The target is a DUF1918 domain-containing protein from Actinomycetes, and the sequence used may represent a single domain of it. The site spans several β-strands and their adjoining loops, and mixes aliphatic and aromatic side chains with polar and charged ones.

Target sequence: MAAKFRTKDGHTVRFGSTVWGVNRQGPFVLVKPDSAPRGWVHVVSLDGSEVRLHAPQDITLYYLLNRS

The starting binder is a 122-residue nanobody (VHH): QVQLQESGGGLVQAGGSLRLSCAVSGSGILPVIMGWYRQAPGKQREFVASISNDGFTKYRDSVKGRFTISRDNAKNTVYLQMNSLKPEDTAVYYCNALILFLDLGGLSRDYWGQGTQVTVSS

Here is the predicted structure of the unmutated complex.
């Protein structure tokens, strides 16, 4: 399987998973960027207004699987 | 090859209802977000509603409570139930899908339908 990411709340997620930002942001869907280093990820808001590029450790630092 | 097929547009009186459908076809695809945008003449295309493959939804404020988005993942089809329609809802409605390609390591692409006209008469 392709790259996996660990969320701040300890869950494993992958491209296609939905996550929430720690600042009450989201939800976002994880997708593979076109031209980033291996393991890097885009988070995309549901209305497409936000696309953020992240290194894999940023998913652990700033994103949750479960909304608090 | 990915294709989006829209249906359900038409002419309806104010207060009426329409249901839009959009079927997404293609090999090895996962539509991770499906949704609807609309564009009236002389205006920018605007977001209406979207739904993730996990069932999370977002709505434009002006349609919240009147429109309901849903999806059938077995058919890769998204629906927009539009109730209590107003003349300001008149626009071409476009299906949009953000699609992951499973064979390409999860690479994603946006696809757009050709649009279906919704006209709400006063």
């Amino acid at each position: 399987m392709a790259a996996k990411f660990r969320t701040k709340d300890g869950h494993t997620v992958r491209f296609g998973s939905t996550v929430w930002g720690v600042n009450r942001q989201g939800p976002f869907v994880l997708v593979k960027p076109d031209s980033a280093p291996r393991g890097w990820v885009h988070v995309v808001s549901l209305d497409g207004s936000e696309v953020r590029l992240h290194a894999p450790q940023d998913i652990t630092l700033y994103y949750l699987l479960n909304r608090s | 090859q990915v294709q989006l097929q829209e249906s359900g547009g038409g002419l309806v009186q104010a207060g009426g209802s329409l249901r839009l459908s959009c079927a997404v076809s293609g090999s090895g695809i996962l539509p991770v977000i499906m949704g609807w945008y609309r564009q009236a003449p002389g205006k920018q295309r605007e977001f209406v509603a979207s739904i993730s493959n996990d069932g999370f939804t977002k709505y434009r404020d002006s349609v919240k409570g009147r429109f309901t988005i849903s999806r059938d993942n077995a058919k890769n089809t998204v629906y927009l139930q539009m109730n209590s329609l107003k003349p300001e809802d008149t626009a071409v409605y476009y299906c949009n899908a953000l699609i992951l390609f499973l064979d390409l390591g999860g690479l994603s692409r946006d696809y757009w339908g050709q649009g279906t006209q919704v006209t709400v008469s006063s």

Numbering runs sequentially along each chain and follows no antibody scheme. Nothing here is measured in the laboratory: the structures are computed, and each effect is judged from how a prediction model rates the interface.

In the starting model, the binder's CDR1 lies against target Val29 and Leu46. CDR2 and nearby framework residues meet target Thr18, Trp20, Pro27, Leu46 and Asp47, while CDR3 reaches target Phe15, Val31, Asp34 and Val44. All mutations are in the binder. Each candidate is built from, and compared with, the current lead, which is initially the starting design.

The first candidate is V32M/T57W/L100Y. Val32 in CDR1 rests against target Val29, Thr57 in CDR2 grazes target Leu46, and Leu100 in CDR3 sits against target Phe15. The combination is predicted to weaken binding greatly. The model cannot place this nanobody with confidence, so its contacts are unknown. All three side chains grow, which makes crowding plausible, but none can be singled out.

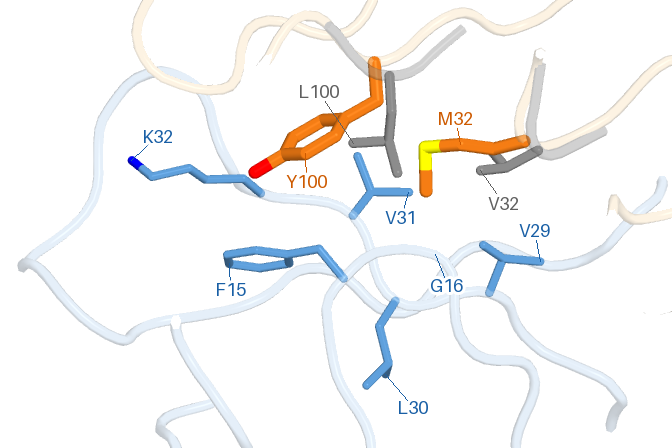
V32M and L100Y beside target Phe15, Val29 and Val31, with old side chains in gray, new ones in orange and target residues in blue. Dashes in these pictures mark polar contacts in a single prediction; the text goes by what most predictions agree on, which may be fewer bonds.

G106L alters a CDR3 glycine that only brushes target Phe15 and Lys32. This mutation is predicted to weaken binding and is not kept. Leu106 settles against target Phe15 and the binder's Gly105 backbone gains a hydrogen bond to target Lys32, but binder Ser108 loses its contact with target Val31. The loop may be paying for one contact with another.

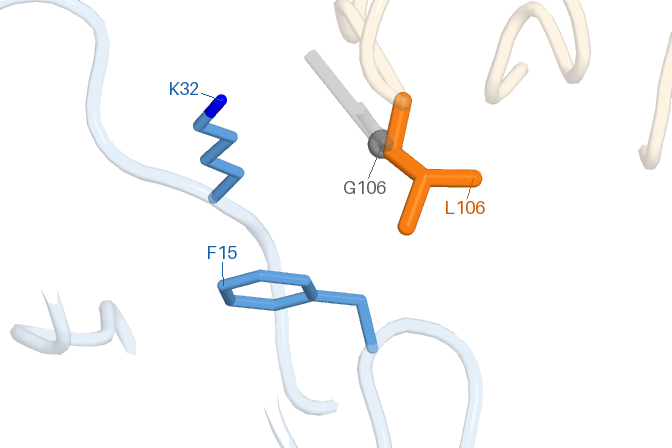
G106L with target Phe15 and Lys32.

In S50I/L107R, the CDR2 residue Ser50 starts out hydrogen-bonded to the backbone of target Leu46, while Leu107 in CDR3 lies loosely along target Lys32, Pro33 and Asp34. A large weakening of binding is predicted, and no reliable complex emerges. Isoleucine has no hydroxyl to continue the hydrogen bond, a possible cause, although the arginine may also contribute.

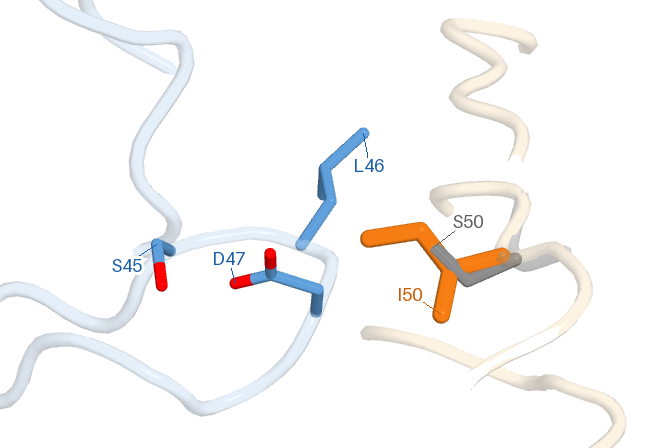
S50I, overlaid on the earlier design's pose, near target Ser45, Leu46 and Asp47.

F56D/K58L/L107D changes Leu107 together with two CDR2 residues: Phe56, which covers target Thr18, Trp20 and Pro27, and Lys58, which lies along target Leu46 and Asp47. These mutations are predicted to weaken binding sharply, leaving the binding geometry uncertain. A carboxylate probably suits the largely nonpolar patch poorly, and removing a positive charge near target Asp47 could add to the cost.

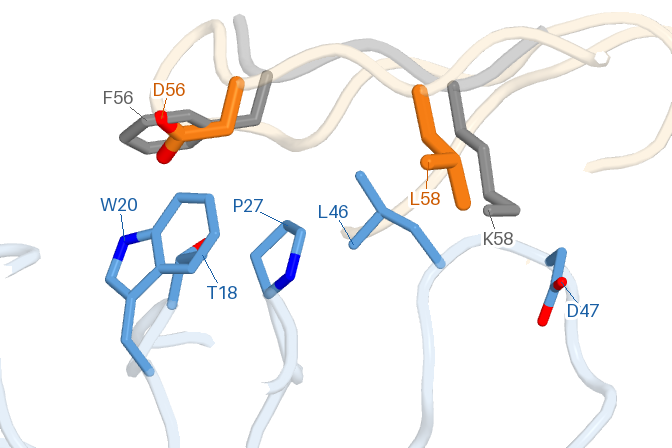
F56D and K58L with target Thr18, Trp20, Pro27, Leu46 and Asp47.

S50Y/D54H/L107Y replaces the loosely placed Leu107 and two hydrogen-bonding residues, Ser50 (to the target Leu46 backbone) and Asp54 (to target Thr18). Predicted binding is much weaker, and the model finds no dependable arrangement. The rings introduced at positions 50 and 54 may be unable to reproduce bonds made by short polar side chains.

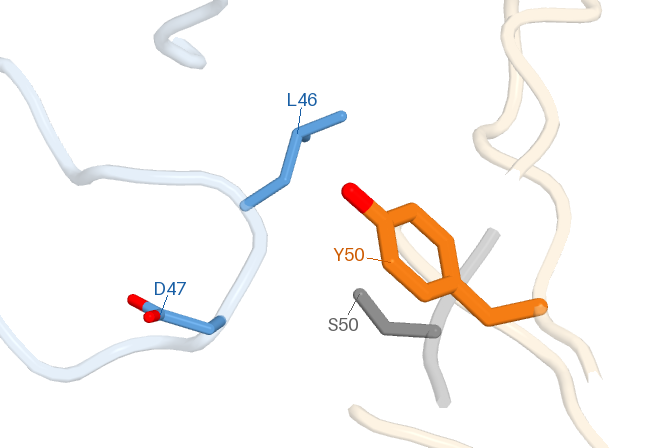
S50Y next to target Leu46 and Asp47.

The next candidate carries I33Y/N53L/L100Q. In the current lead, Ile33 bridges target Val29 and Leu46, Asn53 skims target Gly16 and Thr18, and Leu100 meets target Phe15. The set is predicted to weaken binding severely. With no trustworthy structure, one can only infer that exchanging two aliphatic contacts for a bulky phenol and a polar amide fits these hydrophobic surfaces badly.

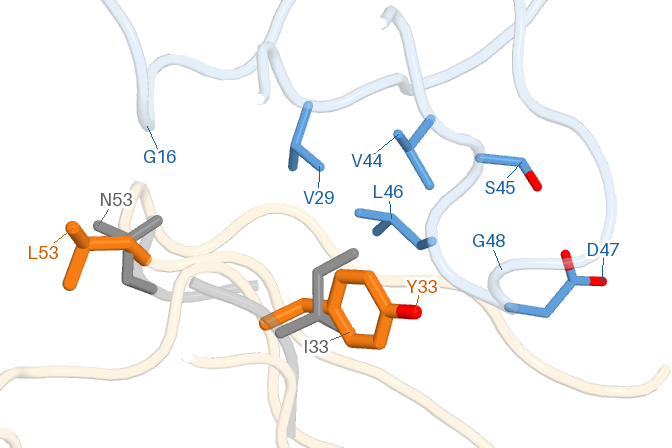
I33Y and N53L among target Gly16, Val29, Val44 and Leu46.

S52I/K58Y/R109N involves Ser52, in marginal contact with target Thr18, Val29 and Leu46; Lys58, against target Leu46 and Asp47; and Arg109, which forms a salt bridge with target Asp34. Binding is again predicted to weaken greatly, and the nanobody's position is unresolved. The loss of two positive charges near target aspartates is one explanation, and added bulk at position 52 is another.

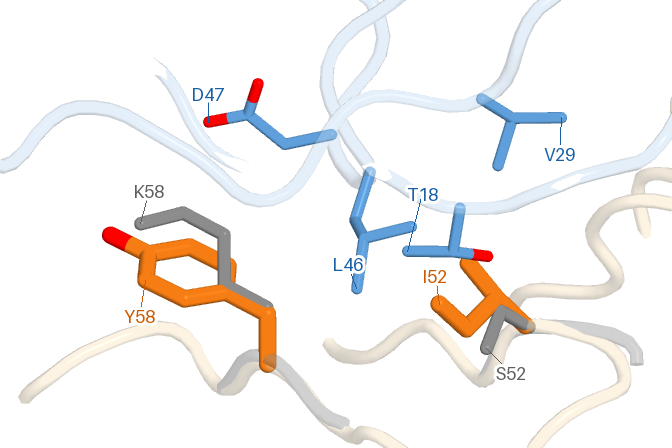
S52I and K58Y, superimposed on the earlier design's pose, with target Thr18, Val29, Leu46 and Asp47.

F56M on its own removes the ring that spans target Thr18, Trp20 and Pro27. Predicted binding is essentially unchanged, and the current lead stays. Met56 retains only the contact with target Trp20, suggesting that a long, flexible nonpolar side chain can stand in for the aromatic ring.

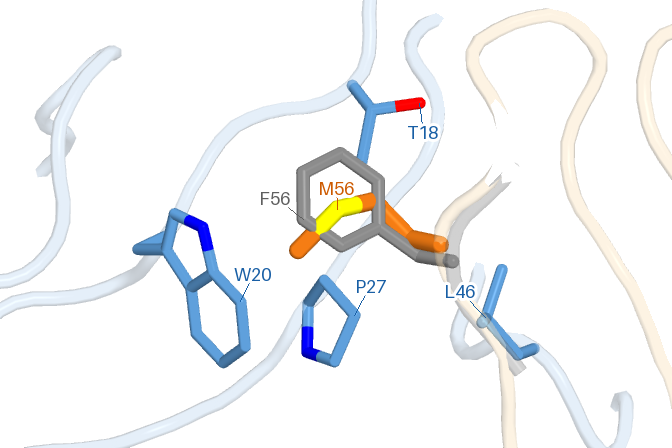
F56M facing target Thr18, Trp20, Pro27 and Leu46.

S52L/F101L/S108G alters the lightly engaged Ser52, along with Phe101, which has no persistent target contact, and Ser108, which leans on target Val31. The three together are predicted to weaken binding substantially, and the complex cannot be modelled with confidence. Leucine may fit poorly beside target Thr18, or the other two mutations may change the shape and flexibility of CDR3.

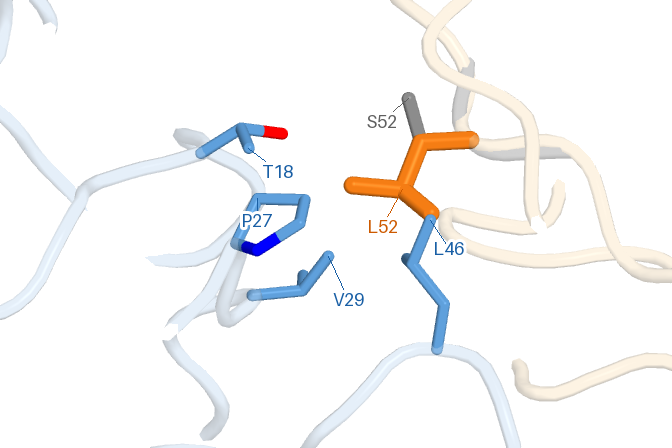
S52L, placed on the earlier design's pose, near target Thr18, Pro27, Val29 and Leu46.

D110R reverses the charge of a CDR3 aspartate that makes no consistent contact with the target. It is predicted to strengthen binding, and this candidate becomes the current lead. Arg110 only just reaches target Val44 and Gly48, so direct contacts do not explain the gain. Removing a negative charge near the target loop that carries Asp47 may help.

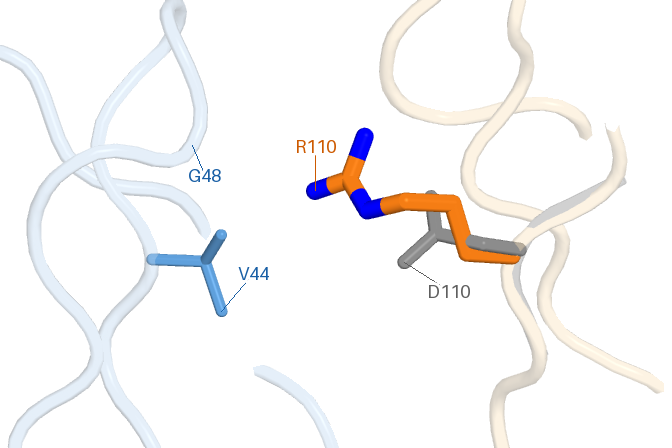
D110R with target Val44 and Gly48.

S50F/S52G, made with Arg110 in place, replaces two CDR2 serines. Ser50 bonds to the target Leu46 backbone, and Ser52 lightly touches target Thr18 and Leu46. The pair is predicted to weaken binding greatly and yields no credible placement. Every candidate with a larger residue at position 50 has fared this way, consistent with a need for a small hydrogen-bonding side chain, though each also carries other mutations.

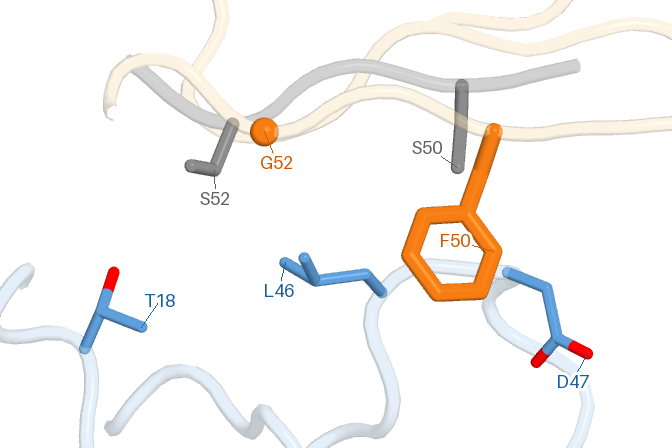
S50F and S52G beside target Thr18, Leu46 and Asp47.

I33T/G105D changes Ile33, seated on target Val29 and Leu46, and Gly105, at the fringe of target Phe15 and Lys32. Much weaker binding is predicted. Asp105 forms a salt bridge with target Lys32, but Thr33 scarcely reaches the isoleucine's former partners, and binder Val32 shifts from target Val29 to Gly16. Lost hydrophobic packing in CDR1 may outweigh the new ion pair, or the aspartate may carry a cost of its own.

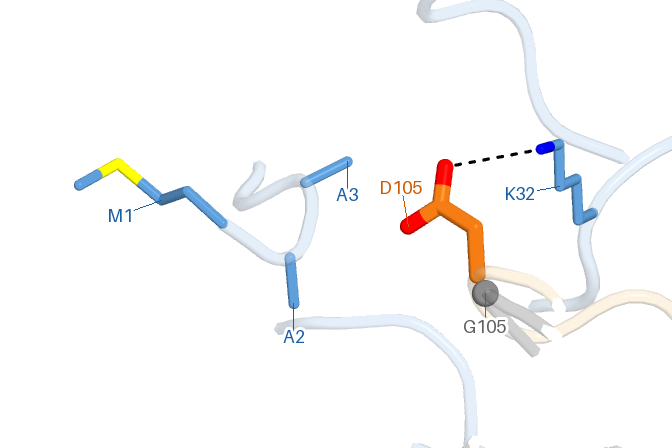
G105D with target Lys32 and the target's N-terminal Met1, Ala2 and Ala3.

V32F enlarges the CDR1 valine that contacts target Val29. This single mutation is predicted to weaken binding severely. Phe32 spreads across target Phe15, Gly16, Val29 and Val31, yet CDR3 gives up contacts present in the current lead: Leu100 with target Phe15 and Val31, and Leu107 with target Lys32. The ring appears to compete with CDR3 for the same surface, as the earlier methionine may also do.

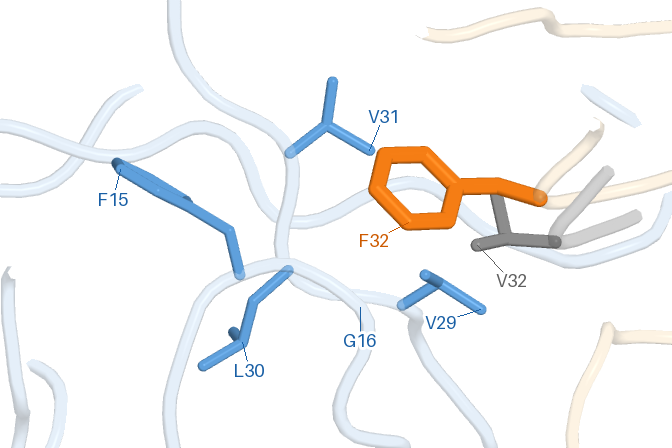
V32F against target Phe15, Gly16, Val29, Leu30 and Val31.

L107E puts an acid in place of the leucine resting on target Lys32. No appreciable change in binding is predicted, and the mutation is not carried forward. Glu107 makes only glancing contact with that lysine, without a salt bridge, and binder Leu100 loses its packing with target Val31. The leucine at position 107 seems to contribute little.

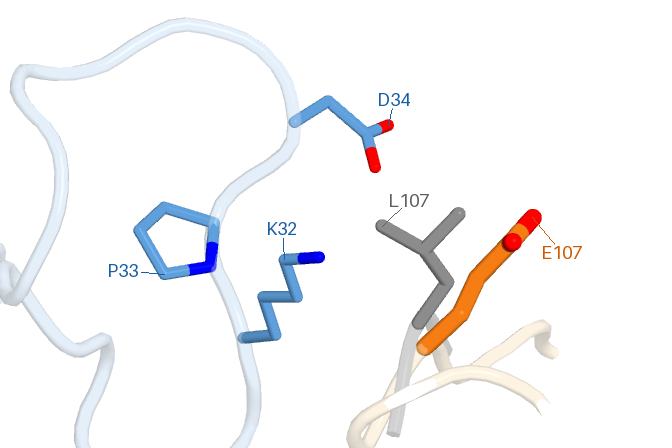
L107E alongside target Lys32, Pro33 and Asp34.

L30D/S52N/L100I affects all three CDRs. Leu30 has no stable target contact, Ser52 grazes target Thr18 and Leu46, and Leu100 lies on target Phe15 and Val31. The combination is predicted to strengthen binding and becomes the current lead. Asn52 hydrogen-bonds to target Thr18 and fits against target Val29 and Leu46, while Ile100 keeps the leucine's partners. Binder Ser108 gains hydrogen bonds to the target Lys32 backbone, and binder Leu107 moves from target Lys32 to Asp34. Asparagine offers a polar group that isoleucine, leucine and glycine at position 52 lack, but its share of the gain is not isolated.

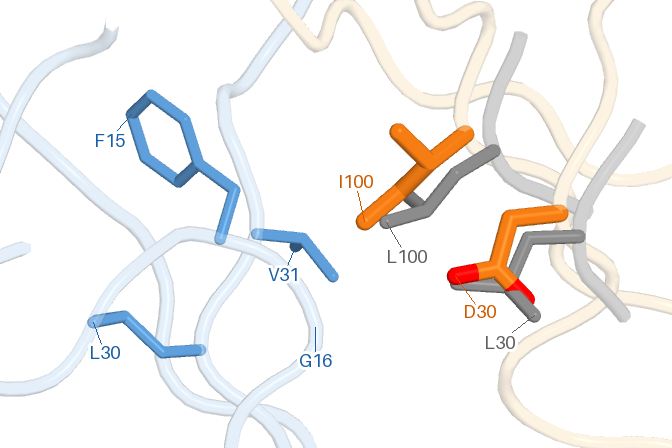
L100I and L30D, shown with target Phe15, Gly16, Leu30 and Val31.

In G106L/S108T, Gly106 is initially at the edge of target Phe15 and Lys32, and Ser108 contacts target Val31 and bonds to the target Lys32 backbone. Stronger binding is predicted, and both mutations pass into the current lead. Leu106 lies against target Phe15, Thr108 holds target Val31, and the binder's Gly105 backbone bonds to target Lys32. The hydrogen bonds from position 108 disappear, as does the packing of binder Leu107 on target Asp34. G106L alone is unfavorable in the starting design, where it costs the contact with target Val31. Threonine's extra methyl group may preserve that contact, although the intervening mutations could also matter.

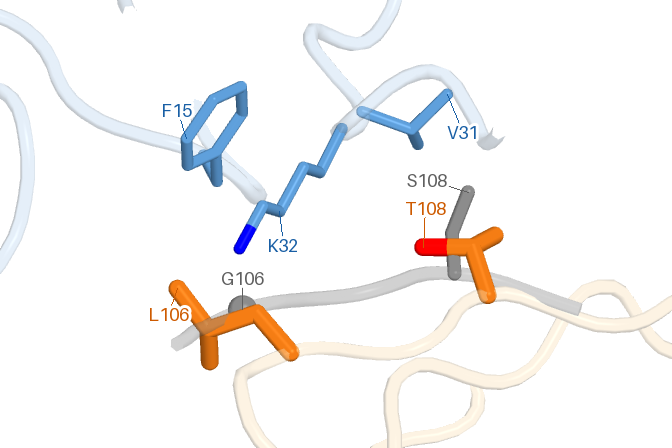
G106L and S108T with target Phe15, Val31 and Lys32.

F56Y/L107Q/T108K changes Phe56 on the target's Thr18, Trp20 and Pro27 patch, Leu107 just within reach of target Asp34, and Thr108 on target Val31. Predicted binding stays about level, so the current lead is retained. Tyr56 keeps the phenylalanine's contacts. Lys108 maintains contact with target Val31, bonds to the target Lys32 backbone and pairs with target Asp34, but binder Arg109 loses its own bridge to that aspartate. One salt bridge apparently just replaces another.

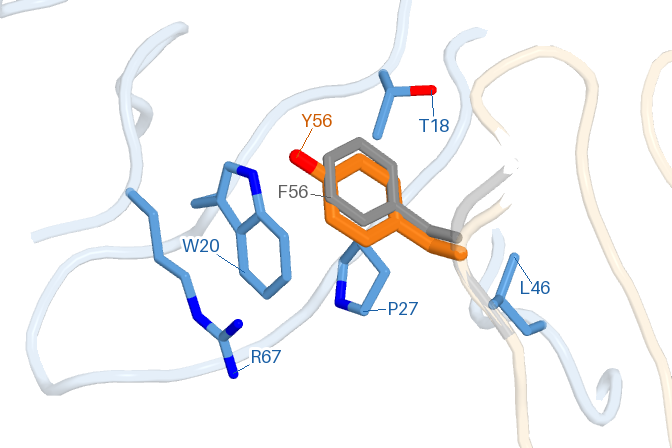
F56Y among target Thr18, Trp20, Pro27, Leu46 and Arg67.

R110Y replaces the arginine that brushes target Val44 and Gly48. The mutation is predicted to leave binding much as it is, and Arg110 remains. Tyr110 makes the same faint contacts. Since an uncharged residue does about as well, the earlier gain probably reflects the removal of aspartate or the presence of a larger side chain more than positive charge.

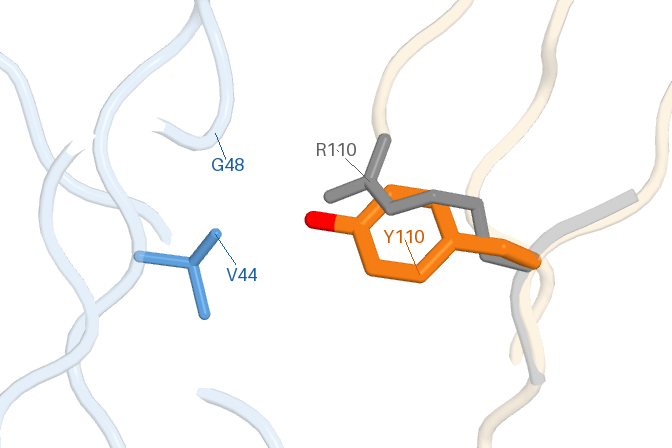
R110Y near target Val44 and Gly48.

F56V/K58H/G105D alters Phe56 on its usual patch, Lys58 along target Leu46 and Asp47, and Gly105, whose backbone bonds to target Lys32. The set is predicted to weaken binding and is not adopted. His58 keeps the lysine's partners, and Asp105 adds a salt bridge with target Lys32 to the backbone bond. However, Val56 reaches only target Trp20, binder Asn52 loses its packing with target Leu46, and binder Asp54 loses its bond to target Thr18. Methionine at position 56 has similarly reduced contacts without a penalty, so the wider loosening of CDR2 may matter more, and a cost from Asp105 cannot be excluded.

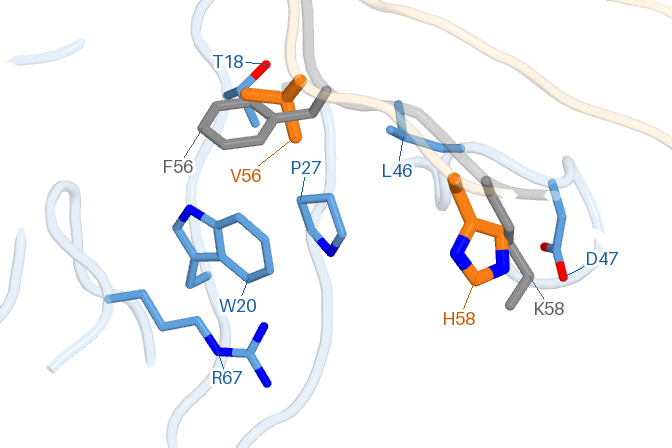
F56V and K58H with target Thr18, Trp20, Pro27, Leu46 and Asp47.

The best design overall carries L30D/S52N/L100I/G106L/S108T/D110R. It is predicted to bind far more strongly than the starting nanobody, and its interface is modelled with confidence.

Final sequence: QVQLQESGGGLVQAGGSLRLSCAVSGSGIDPVIMGWYRQAPGKQREFVASINNDGFTKYRDSVKGRFTISRDNAKNTVYLQMNSLKPEDTAVYYCNALIIFLDLGLLTRRYWGQGTQVTVSS

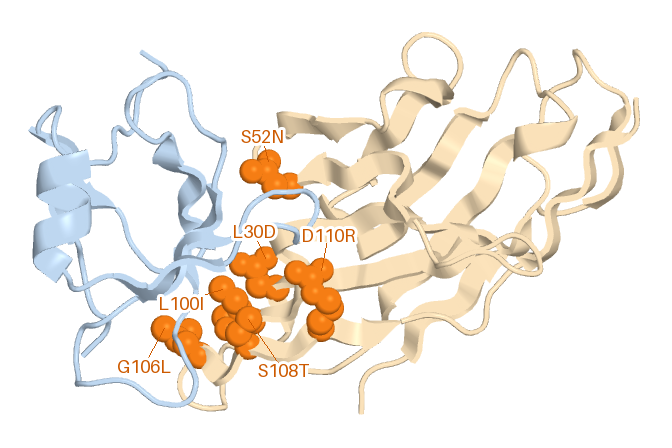
The final complex, with the target in pale blue, the binder in pale orange and side chains that differ from the start as orange spheres.

Against this target, the predictions favor a binder that combines compact aliphatic packing with hydrogen bonds from short polar side chains. Binder Val32 and Ile33 cover the surface formed by target Val29 and Leu46. The target's Leu46 and Asp47 loop is held by backbone hydrogen bonds from binder Ser50 and Tyr37, and by packing from binder Phe47 and Lys58. Binder Asn52 and Asp54 both bond to target Thr18. Position 56 suits a sizeable, mostly nonpolar side chain over target Trp20, with phenylalanine, methionine and, in combination, tyrosine all tolerated.

In CDR3, the favored arrangement puts Leu98 on target Val44, Leu106 on target Phe15 together with Thr108 on target Val31, the Gly105 backbone at target Lys32, and Arg109 opposite target Asp34. Position 110 does better with arginine or tyrosine than with aspartate, while position 107 accepts some polar replacements. Binder Tyr37, Phe47 and Leu98 are never varied, so their roles rest on modelled contacts alone, and the separate contributions of binder Asp30 and Ile100 are unknown.

The predictions argue against a large ring at position 32. Less directly, because the mutations come in groups, they also disfavor bulk at position 50, nonpolar residues at 52, polar replacements at 33 and aspartate at 105. A new contact or salt bridge is not enough by itself to strengthen predicted binding, and it should be weighed against what neighboring binder residues give up.